Student: How can a nanobody grip a site that mixes exposed hydrocarbon with charges of both signs?

Tutor: It has to cover the nonpolar patches while giving charged groups partners or access to water. Here that surface is formed by helices and loops of a Bacteroidota dimethylallyltransferase. Every structure and effect we discuss comes from computer prediction, with no laboratory measurement.

Student: These are the starting sequences, each numbered sequentially rather than by an antibody scheme.

Target: MNEMSQLRTVFLEALTSRVTAQEPVSLYDPVHYILQLGGKRLRPLLTLVSAQMYGVSIDKAMDAAIAVEVFHNFTLLHDDIMDAADLRRGKETVHVKWDVNTGILSGDAMLIMAYQLFNSYDPETFYELNQVFSKTALEVCEGQQYDVDFETRDDVTIPEYINMIKLKTSVW

Nanobody: QVQLVESGGGLVRTGGSLRLSCAASGSTSSFEEMKWYRQAPGLQREWIATIFLSGNTYYASSVEGRFTGSRENEETVYLYLNNLEPEDTAVYYCEVIDVDDDVDYWGQGTQVTVSS

Predicted structure:
């Protein structure tokens, strides 16, 4: 019925099309699996909404929105292993469905995939996205050590990230 | 409360075809994605297809080319199973997420049995 539902659908289709079956299957199938577990997708939707507010097209912001979601799910995969969680949203966690080592390796790949999504931007935009994203990613790692998680800080981080995308994509 | 009803399962010979349907009700929100899973005896549920509100559909590699999903409306999807093989024998489930309460809903499933 509504604009948010349509935007979510556009995002979900883009996410699904970007994350395709690849060899080695044992590395990429868990990536596809955790990304499909669902959720409200608030972080990527806020990225897209903020881009629209600053006059940036959804198409230009999509790779950044996907990167945010891939990174978020990477942290969830990691948290599930660290917590020895058996289920996520009623389905087996990656390390239960496969094994711990597969979960570690697939999570490693997801972090890299999130960075690779910035490759579609011009070099100046890529540089600034990399700076903000790397700072946020390191703060998540530090916060895990100090018992602060990425979900608590995502509202603060997402606006900074979105604002930088708007500034750089508007040069296009 | 969201309720899901799968139907269309049955017994079919190798190479045969079936059409499964899933009807969702009980929510005022849109179902942006409706998913098909299957569970063969002794195995975990396996994702096989996602059908978006746009009608676009994505498939697991194990069924791509043989299964076709379609969306009739916001609450109803179909899954056309073609060139069925004995390994396709499973209970087929439909899933939605009600974004308002962030809860996954599943149907009771419909049995597909493929005889050799």
């Amino acid at each position: 019925m509504n604009e948010m539902s349509q935007l979510r659908t556009v995002f979900l289709e883009a996410l699904t099309s970007r994350v395709t079956a690849q060899e080695p299957v044992s590395l990429y199938d868990p990536v596809h699996y955790i990304l499909q577990l669902g959720g409200k997708r608030l972080r990527p939707l806020l990225t897209l909404v903020s881009a629209q507010m600053y006059g940036v097209s959804i198409d230009k912001a999509m790779d950044a929105a996907i990167a945010v979601e891939v990174f978020h799910n990477f942290t969830l995969l990691h948290d599930d292993i660290m917590d020895a969680a058996d289920l996520r949203r009623g389905k087996e966690t990656v390390h239960v469905k496969w094994d711990v080592n597969t979960g570690i390796l697939s999570g490693d790949a997801m972090l890299i995939m999130a960075y690779q999504l910035f490759n579609s931007y011009d070099p100046e935009t890529f540089y600034e996205l990399n700076q903000v994203f790397s700072k946020t990613a390191l703060e998540v790692c530090e916060g895990q050590q100090y018992d602060v998680d990425f979900e608590t800080r995502d509202d603060v981080t997402i606006p900074e990230y979105i604002n930088m995308i708007k500034l750089k994509t508007s040069v296009w | 409360q969201v309720q899901l009803v799968e139907s269309g399962g049955g017994l079919v010979r190798t190479g045969g075809s079936l059409r499964l349907s899933c009807a969702a009700s009980g929510s005022t929100s849109s179902f942006e994605e409706m998913k098909w899973y299957r569970q063969a005896p002794g195995l975990q549920r396996e994702w096989i297809a996602t059908i978006f509100l746009s009608g676009n559909t994505y498939y697991a590699s194990s069924v791509e080319g043989r299964f076709t999903g379609s969306r009739e409306n916001e609450e109803t999807v179909y899954l056309y199973l073609n060139n069925l093989e004995p390994e396709d024998t499973a209970v087929y489930y439909c899933e939605v997420i009600d974004v308002d309460d962030d809860v996954d809903y599943w149907g009771q499933g419909t049995q597909v049995t493929v005889s050799s």

What do the nanobody mutations Glu32Asp and Glu33Phe do in CDR1?

Tutor: Glu32 hydrogen-bonds to target Ser5 and forms a salt bridge with Arg8, while Glu33 rests against Leu12. The double mutant is predicted to bind far worse, with no reliable pose. Shorter reach or added bulk could be responsible.

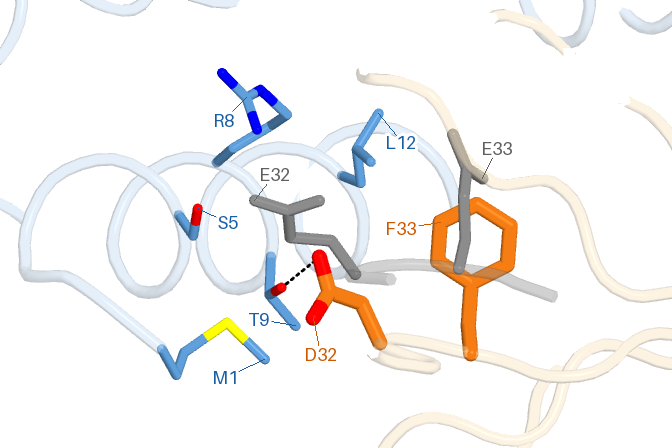
Glu32Asp and Glu33Phe near target Ser5, Arg8 and Leu12, with old side chains gray, new ones orange and target residues blue. Throughout, dashed lines are the polar contacts of just the one model drawn; the text follows the consensus of the predictions, so the two can differ.

Student: What about Tyr58Phe with Ile97Glu?

Tutor: Tyr58 in CDR2 lies against target Thr16 and Ser17; Ile97 in CDR3 grazes Leu37, Gly38, Gly39 and Arg89. The modelled interface deteriorates sharply, leaving no trustworthy pose. Charge beside that glycine-containing loop may be costly, but this trial cannot separate the mutations.

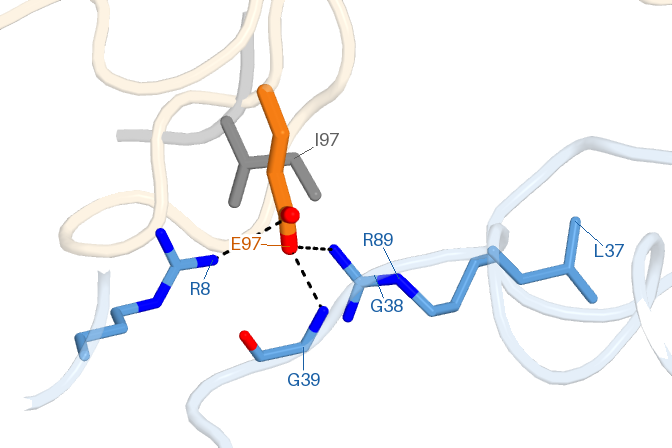
Ile97Glu near target Leu37, Gly38, Gly39 and Arg89.

Student: And Ser30Thr with Asn56Asp?

Tutor: Ser30 in CDR1 brushes target Met1 and Ser5, and Asn56 in CDR2 hydrogen-bonds to Glu13. The pair is expected to reduce affinity greatly, and placement becomes uncertain. Plausibly, Asp56 replaces a hydrogen-bond donor with a charge that repels Glu13.

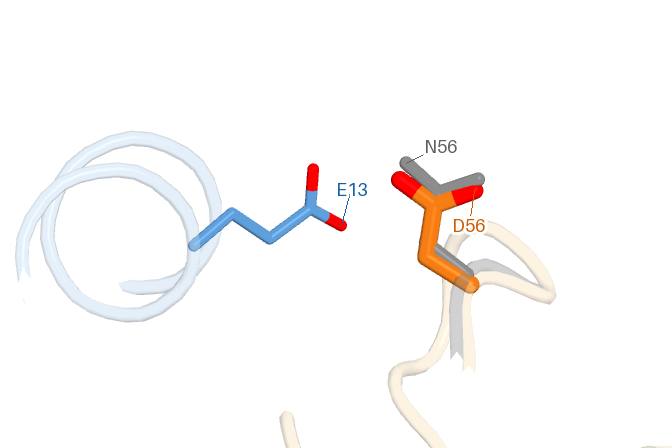
Asn56Asp beside target Glu13.

Student: Suppose Ser54Thr accompanies Tyr58Phe?

Tutor: Ser54 in CDR2 hydrogen-bonds to target Glu13, and Tyr58 covers Thr16 and Ser17. This variant is predicted to bind better and becomes the parent sequence, on which further mutations are made. Thr54 keeps the hydrogen bond and adds packing against Glu13, while Phe58 preserves the ring's contacts. Either could supply the gain.

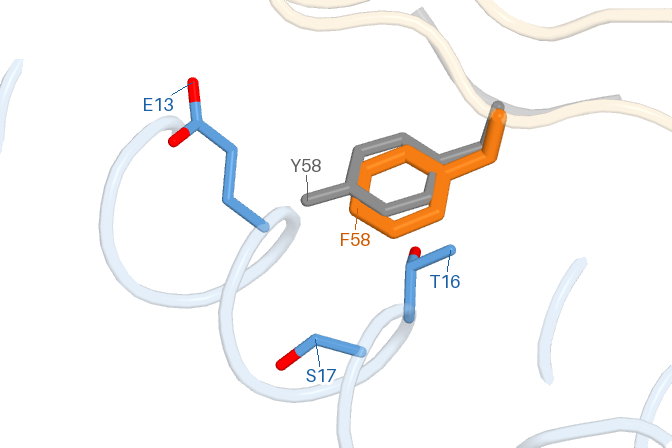
Tyr58Phe with target Glu13, Thr16 and Ser17.

Student: What does Ile97Glu do alone?

Tutor: In this parent sequence, Ile97 sits against target Gly38. The mutant is a much poorer predicted binder, without a credible pose. A carboxylate here probably sheds water without finding an adequate partner.

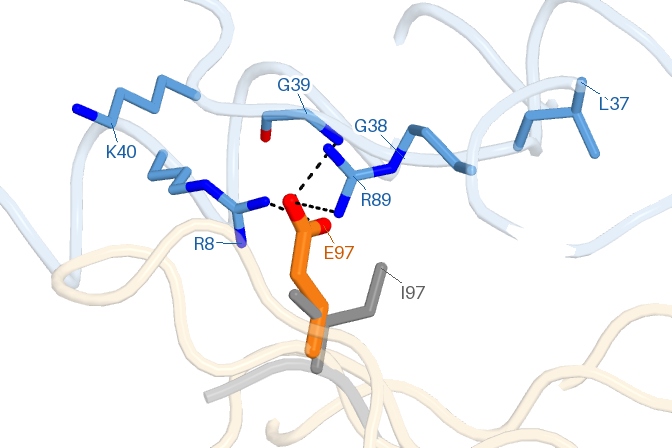
Ile97Glu near target Gly38 and its neighbours Leu37 and Gly39.

Student: How about Phe52Lys with Thr54Val?

Tutor: Phe52 in CDR2 spans target Leu12, Glu13 and Thr16, and Thr54 hydrogen-bonds to Glu13. Together the mutations are predicted to diminish binding severely, and no convincing pose emerges. They remove both an aromatic face and a hydroxyl, and either loss might matter.

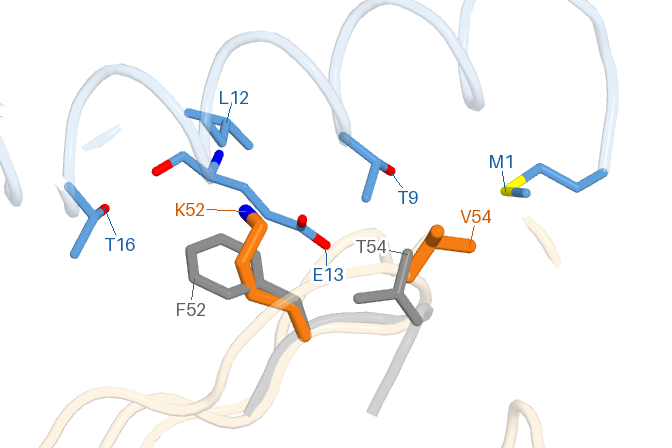
Phe52Lys and Thr54Val laid onto the parent's pose near target Leu12, Glu13 and Thr16.

Student: What happens with Glu32Tyr and Val99Glu?

Tutor: Glu32 contacts target Ser5, Arg8 and Thr9, while Val99 in CDR3 leans on Arg8. The modelled interface deteriorates badly, with no dependable pose. Tyrosine cannot form the salt bridge, and glutamate may suit the arginine's hydrocarbon stem less well than valine.

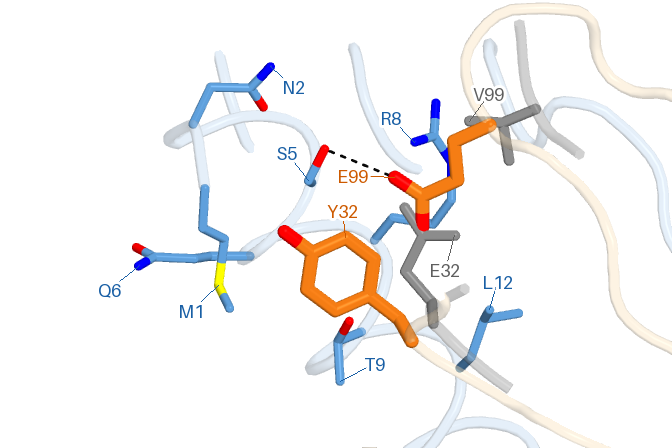
Glu32Tyr and Val99Glu near target Ser5, Arg8 and Thr9.

Student: And Thr54Lys with Phe58Asn?

Tutor: Thr54 engages target Glu13, and Phe58 covers Thr16 and Ser17. This design is predicted to bind much worse and cannot be placed confidently. Lysine could in principle pair with Glu13, but its length or the missing ring may outweigh that.

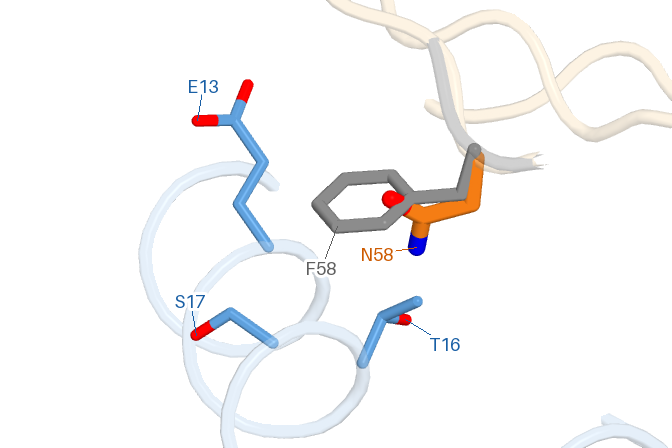
Phe58Asn laid onto the parent's pose near target Glu13, Thr16 and Ser17.

Student: What comes of Ser30Val with Leu53Ile?

Tutor: Ser30 skims target Met1 and Ser5, and Leu53 in CDR2 rests on Met1. The pair is expected to enhance affinity, so both enter the parent sequence. Val30 grazes Met1, Ile53 still lies against it, and framework Gln44 gains a hydrogen bond to the backbone of target Lys97. Beta-branched side chains may steady the loops, though this trial credits neither individually.

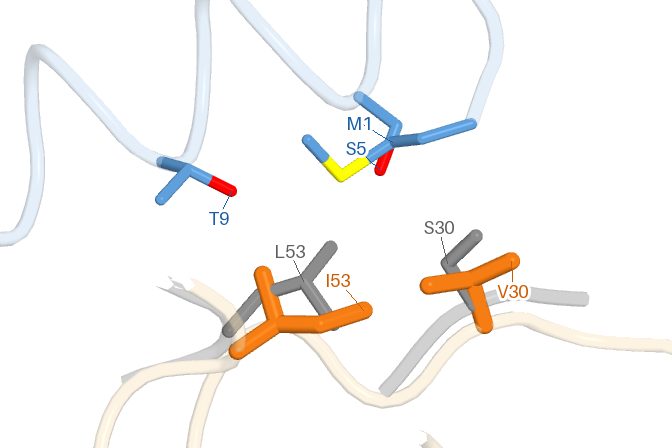
Leu53Ile and Ser30Val near target Met1, Ser5 and Thr9.

Student: How does Ile97Glu fare in this background?

Tutor: Ile97 now lightly touches target Leu37, Gly38 and Arg89. Again the mutation is predicted to diminish binding greatly, with no reliable pose. Nearby Arg89 apparently cannot compensate for the charge, so even light contacts can mark a sensitive position.

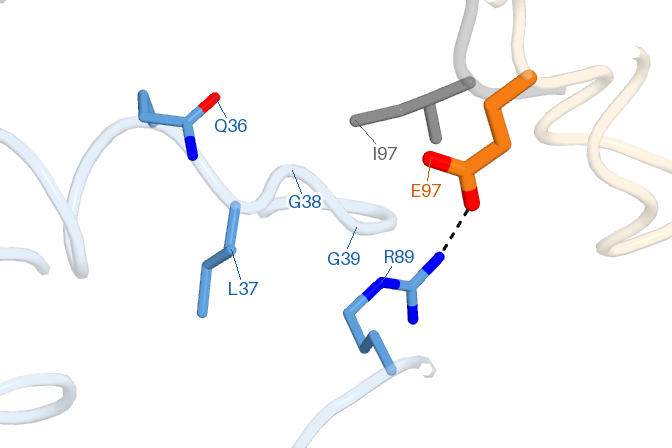
Ile97Glu near target Leu37, Gly38 and Arg89.

Student: What about Glu32Asp with Asn56Arg?

Tutor: Glu32 bonds to target Ser5 and Arg8, and Asn56 to Glu13. The result is a poorer predicted binder. Asp32 keeps the Arg8 salt bridge but hydrogen-bonds to Thr9 instead of Ser5, and Arg56 forms a salt bridge with Glu13. However, nanobody Gln44 loses its backbone bond and Phe52 loses target Thr16, suggesting that the new pairing comes at the expense of overall fit.

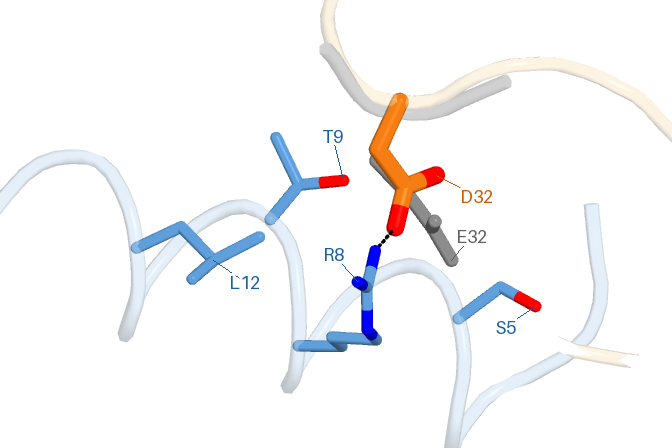
Glu32Asp near target Ser5, Arg8 and Thr9.

Student: And Phe52Val by itself?

Tutor: Phe52 lies across target Leu12, Glu13 and Thr16. The substitution is expected to reduce affinity drastically, leaving the pose unresolved. Valine is also nonpolar, so the ring's size and flat shape probably matter.

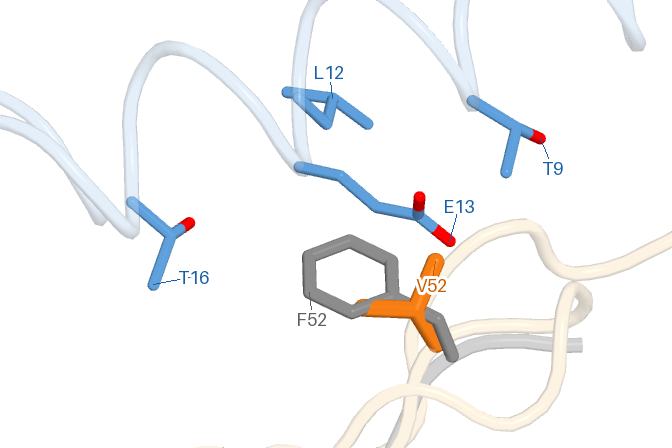
Phe52Val laid onto the parent's pose near target Leu12, Glu13 and Thr16.

Student: What does Glu33Gln do?

Tutor: Glu33 makes only glancing contact with target Leu12. The modelled interface improves, and Gln33 joins the parent sequence. Its contact is equally slight, so contacts do not explain the gain. Perhaps a neutral amide is easier to accommodate beside leucine.

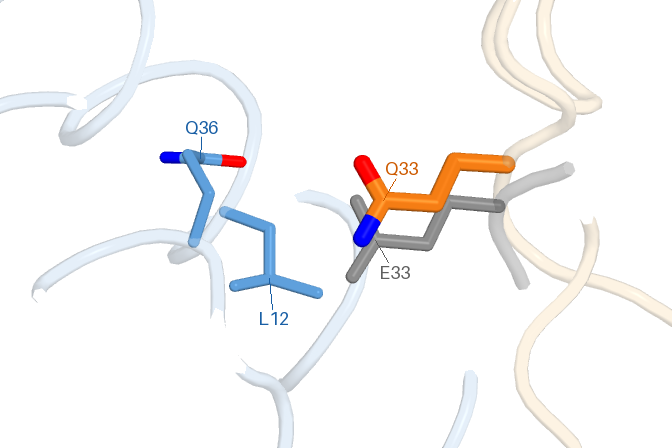
Glu33Gln near target Leu12 and Gln36.

Student: How about Glu95Pro and Asp102Asn in CDR3?

Tutor: Glu95 forms a salt bridge with target Lys91, and Asp102 with Arg89. The variant is predicted to bind far worse, without a believable pose. Both charges disappear, and proline may also distort the nanobody's backbone.

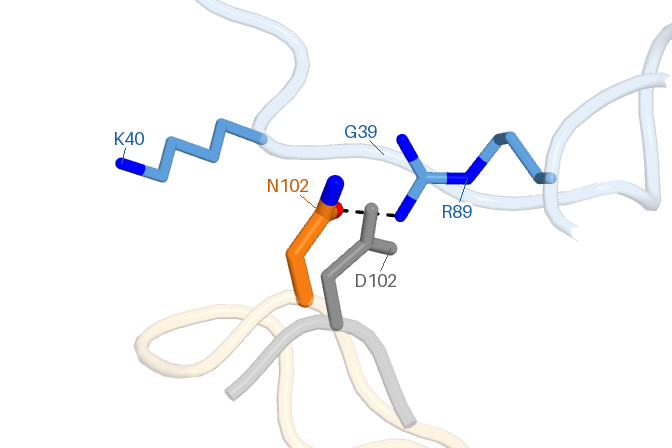
Asp102Asn near target Lys40 and Arg89.

Student: And Phe58Tyr with Val99Asp?

Tutor: Phe58 meets target Thr16 and Ser17, while Val99 nestles against Arg8 and Lys40. The modelled interface deteriorates greatly. Tyr58 keeps the ring's contacts, but Asp99 retains only Arg8, although nanobody Asp100 gains a salt bridge to that arginine. Lost nonpolar packing at 99 is a plausible cause, though the restored hydroxyl at 58 may contribute.

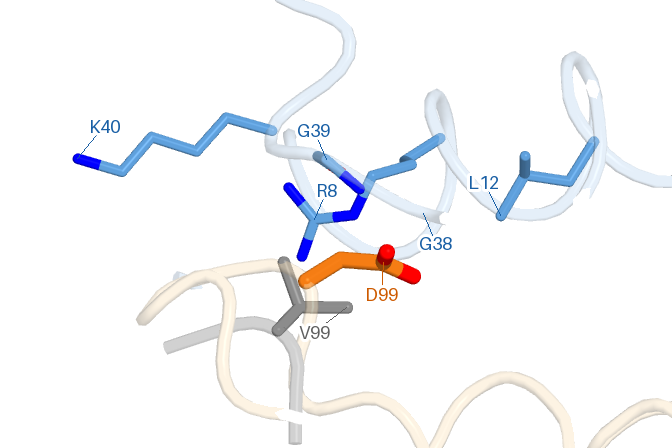
Val99Asp near target Arg8 and Lys40.

Student: What follows from Val30Met with Phe52Glu?

Tutor: Val30 brushes target Met1, and Phe52 covers Leu12, Glu13 and Thr16. This is a far poorer predicted binder, with no secure placement. Losing the ring and putting an acid near Glu13 could explain it, while the effect of Met30 remains unknown.

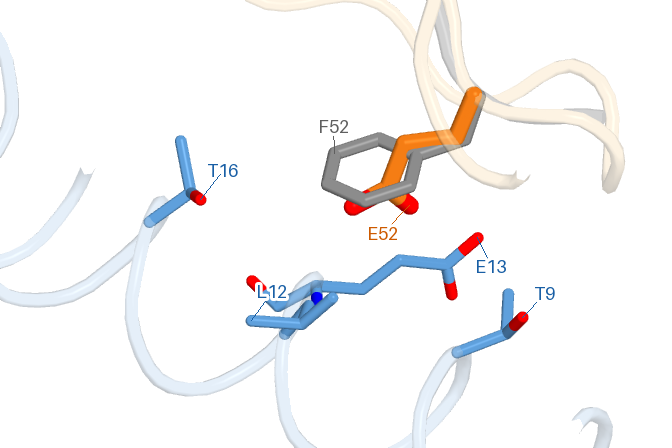
Phe52Glu laid onto the parent's pose near target Leu12, Glu13 and Thr16.

Student: What about the reversion Ile53Leu?

Tutor: Ile53 rests against target Met1. The revertant is predicted to bind worse. Leucine reaches Met1 too, so the contacts leave this unexplained, but the comparison supports isoleucine's contribution, perhaps through its branching.

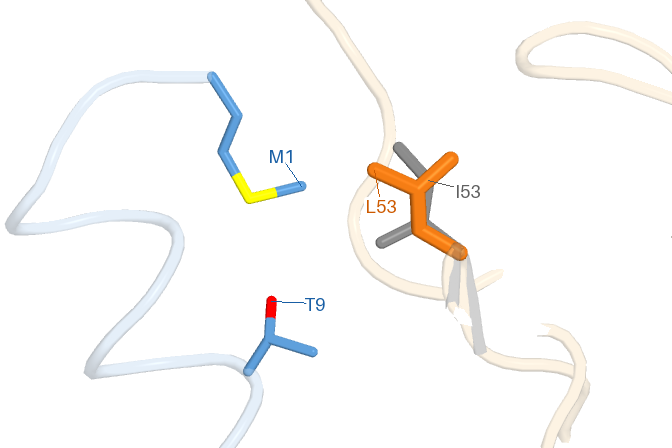
Ile53Leu near target Met1 and Thr9.

Student: Which design is best overall?

Tutor: The one carrying Ser30Val, Glu33Gln, Leu53Ile, Ser54Thr and Tyr58Phe. It is predicted to bind far better than the start, with moderate confidence in its interface.

Its sequence is: QVQLVESGGGLVRTGGSLRLSCAASGSTSVFEQMKWYRQAPGLQREWIATIFITGNTFYASSVEGRFTGSRENEETVYLYLNNLEPEDTAVYYCEVIDVDDDVDYWGQGTQVTVSS

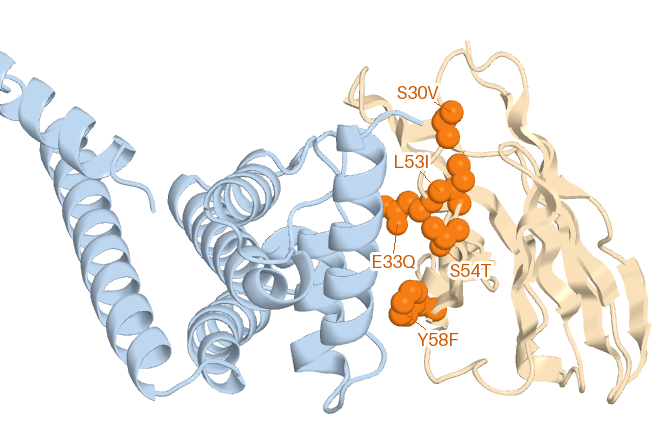
The final complex, with the target pale blue, the nanobody pale orange and the changed side chains as orange spheres.

Student: So what does this target want from a binder?

Tutor: The predictions favor nanobody rings at 52 and 58 over the target helix from Leu12 to Ser17, neutral hydrogen-bond donors at 54 and 56 for target Glu13, and Ile53 against target Met1. They favor keeping the nanobody's paired acids: Glu32 with target Arg8, Asp102 with Arg89, and Glu95 and Asp104 with Lys91. Nanobody Lys35 and Gln44 add bonds to the target backbone and Trp47 meets target His32, though these positions, like 104, are untested.

The predictions also favor neutral glutamine at nanobody position 33 and nonpolar side chains at 97 and 99. The clearest things to avoid are glutamate at 97 and loss of the ring at 52. Acids at 56 and 99 look unpromising too, although they appear only alongside other mutations. A nearby opposite charge on the target is not reason enough to give up a side chain that already fits.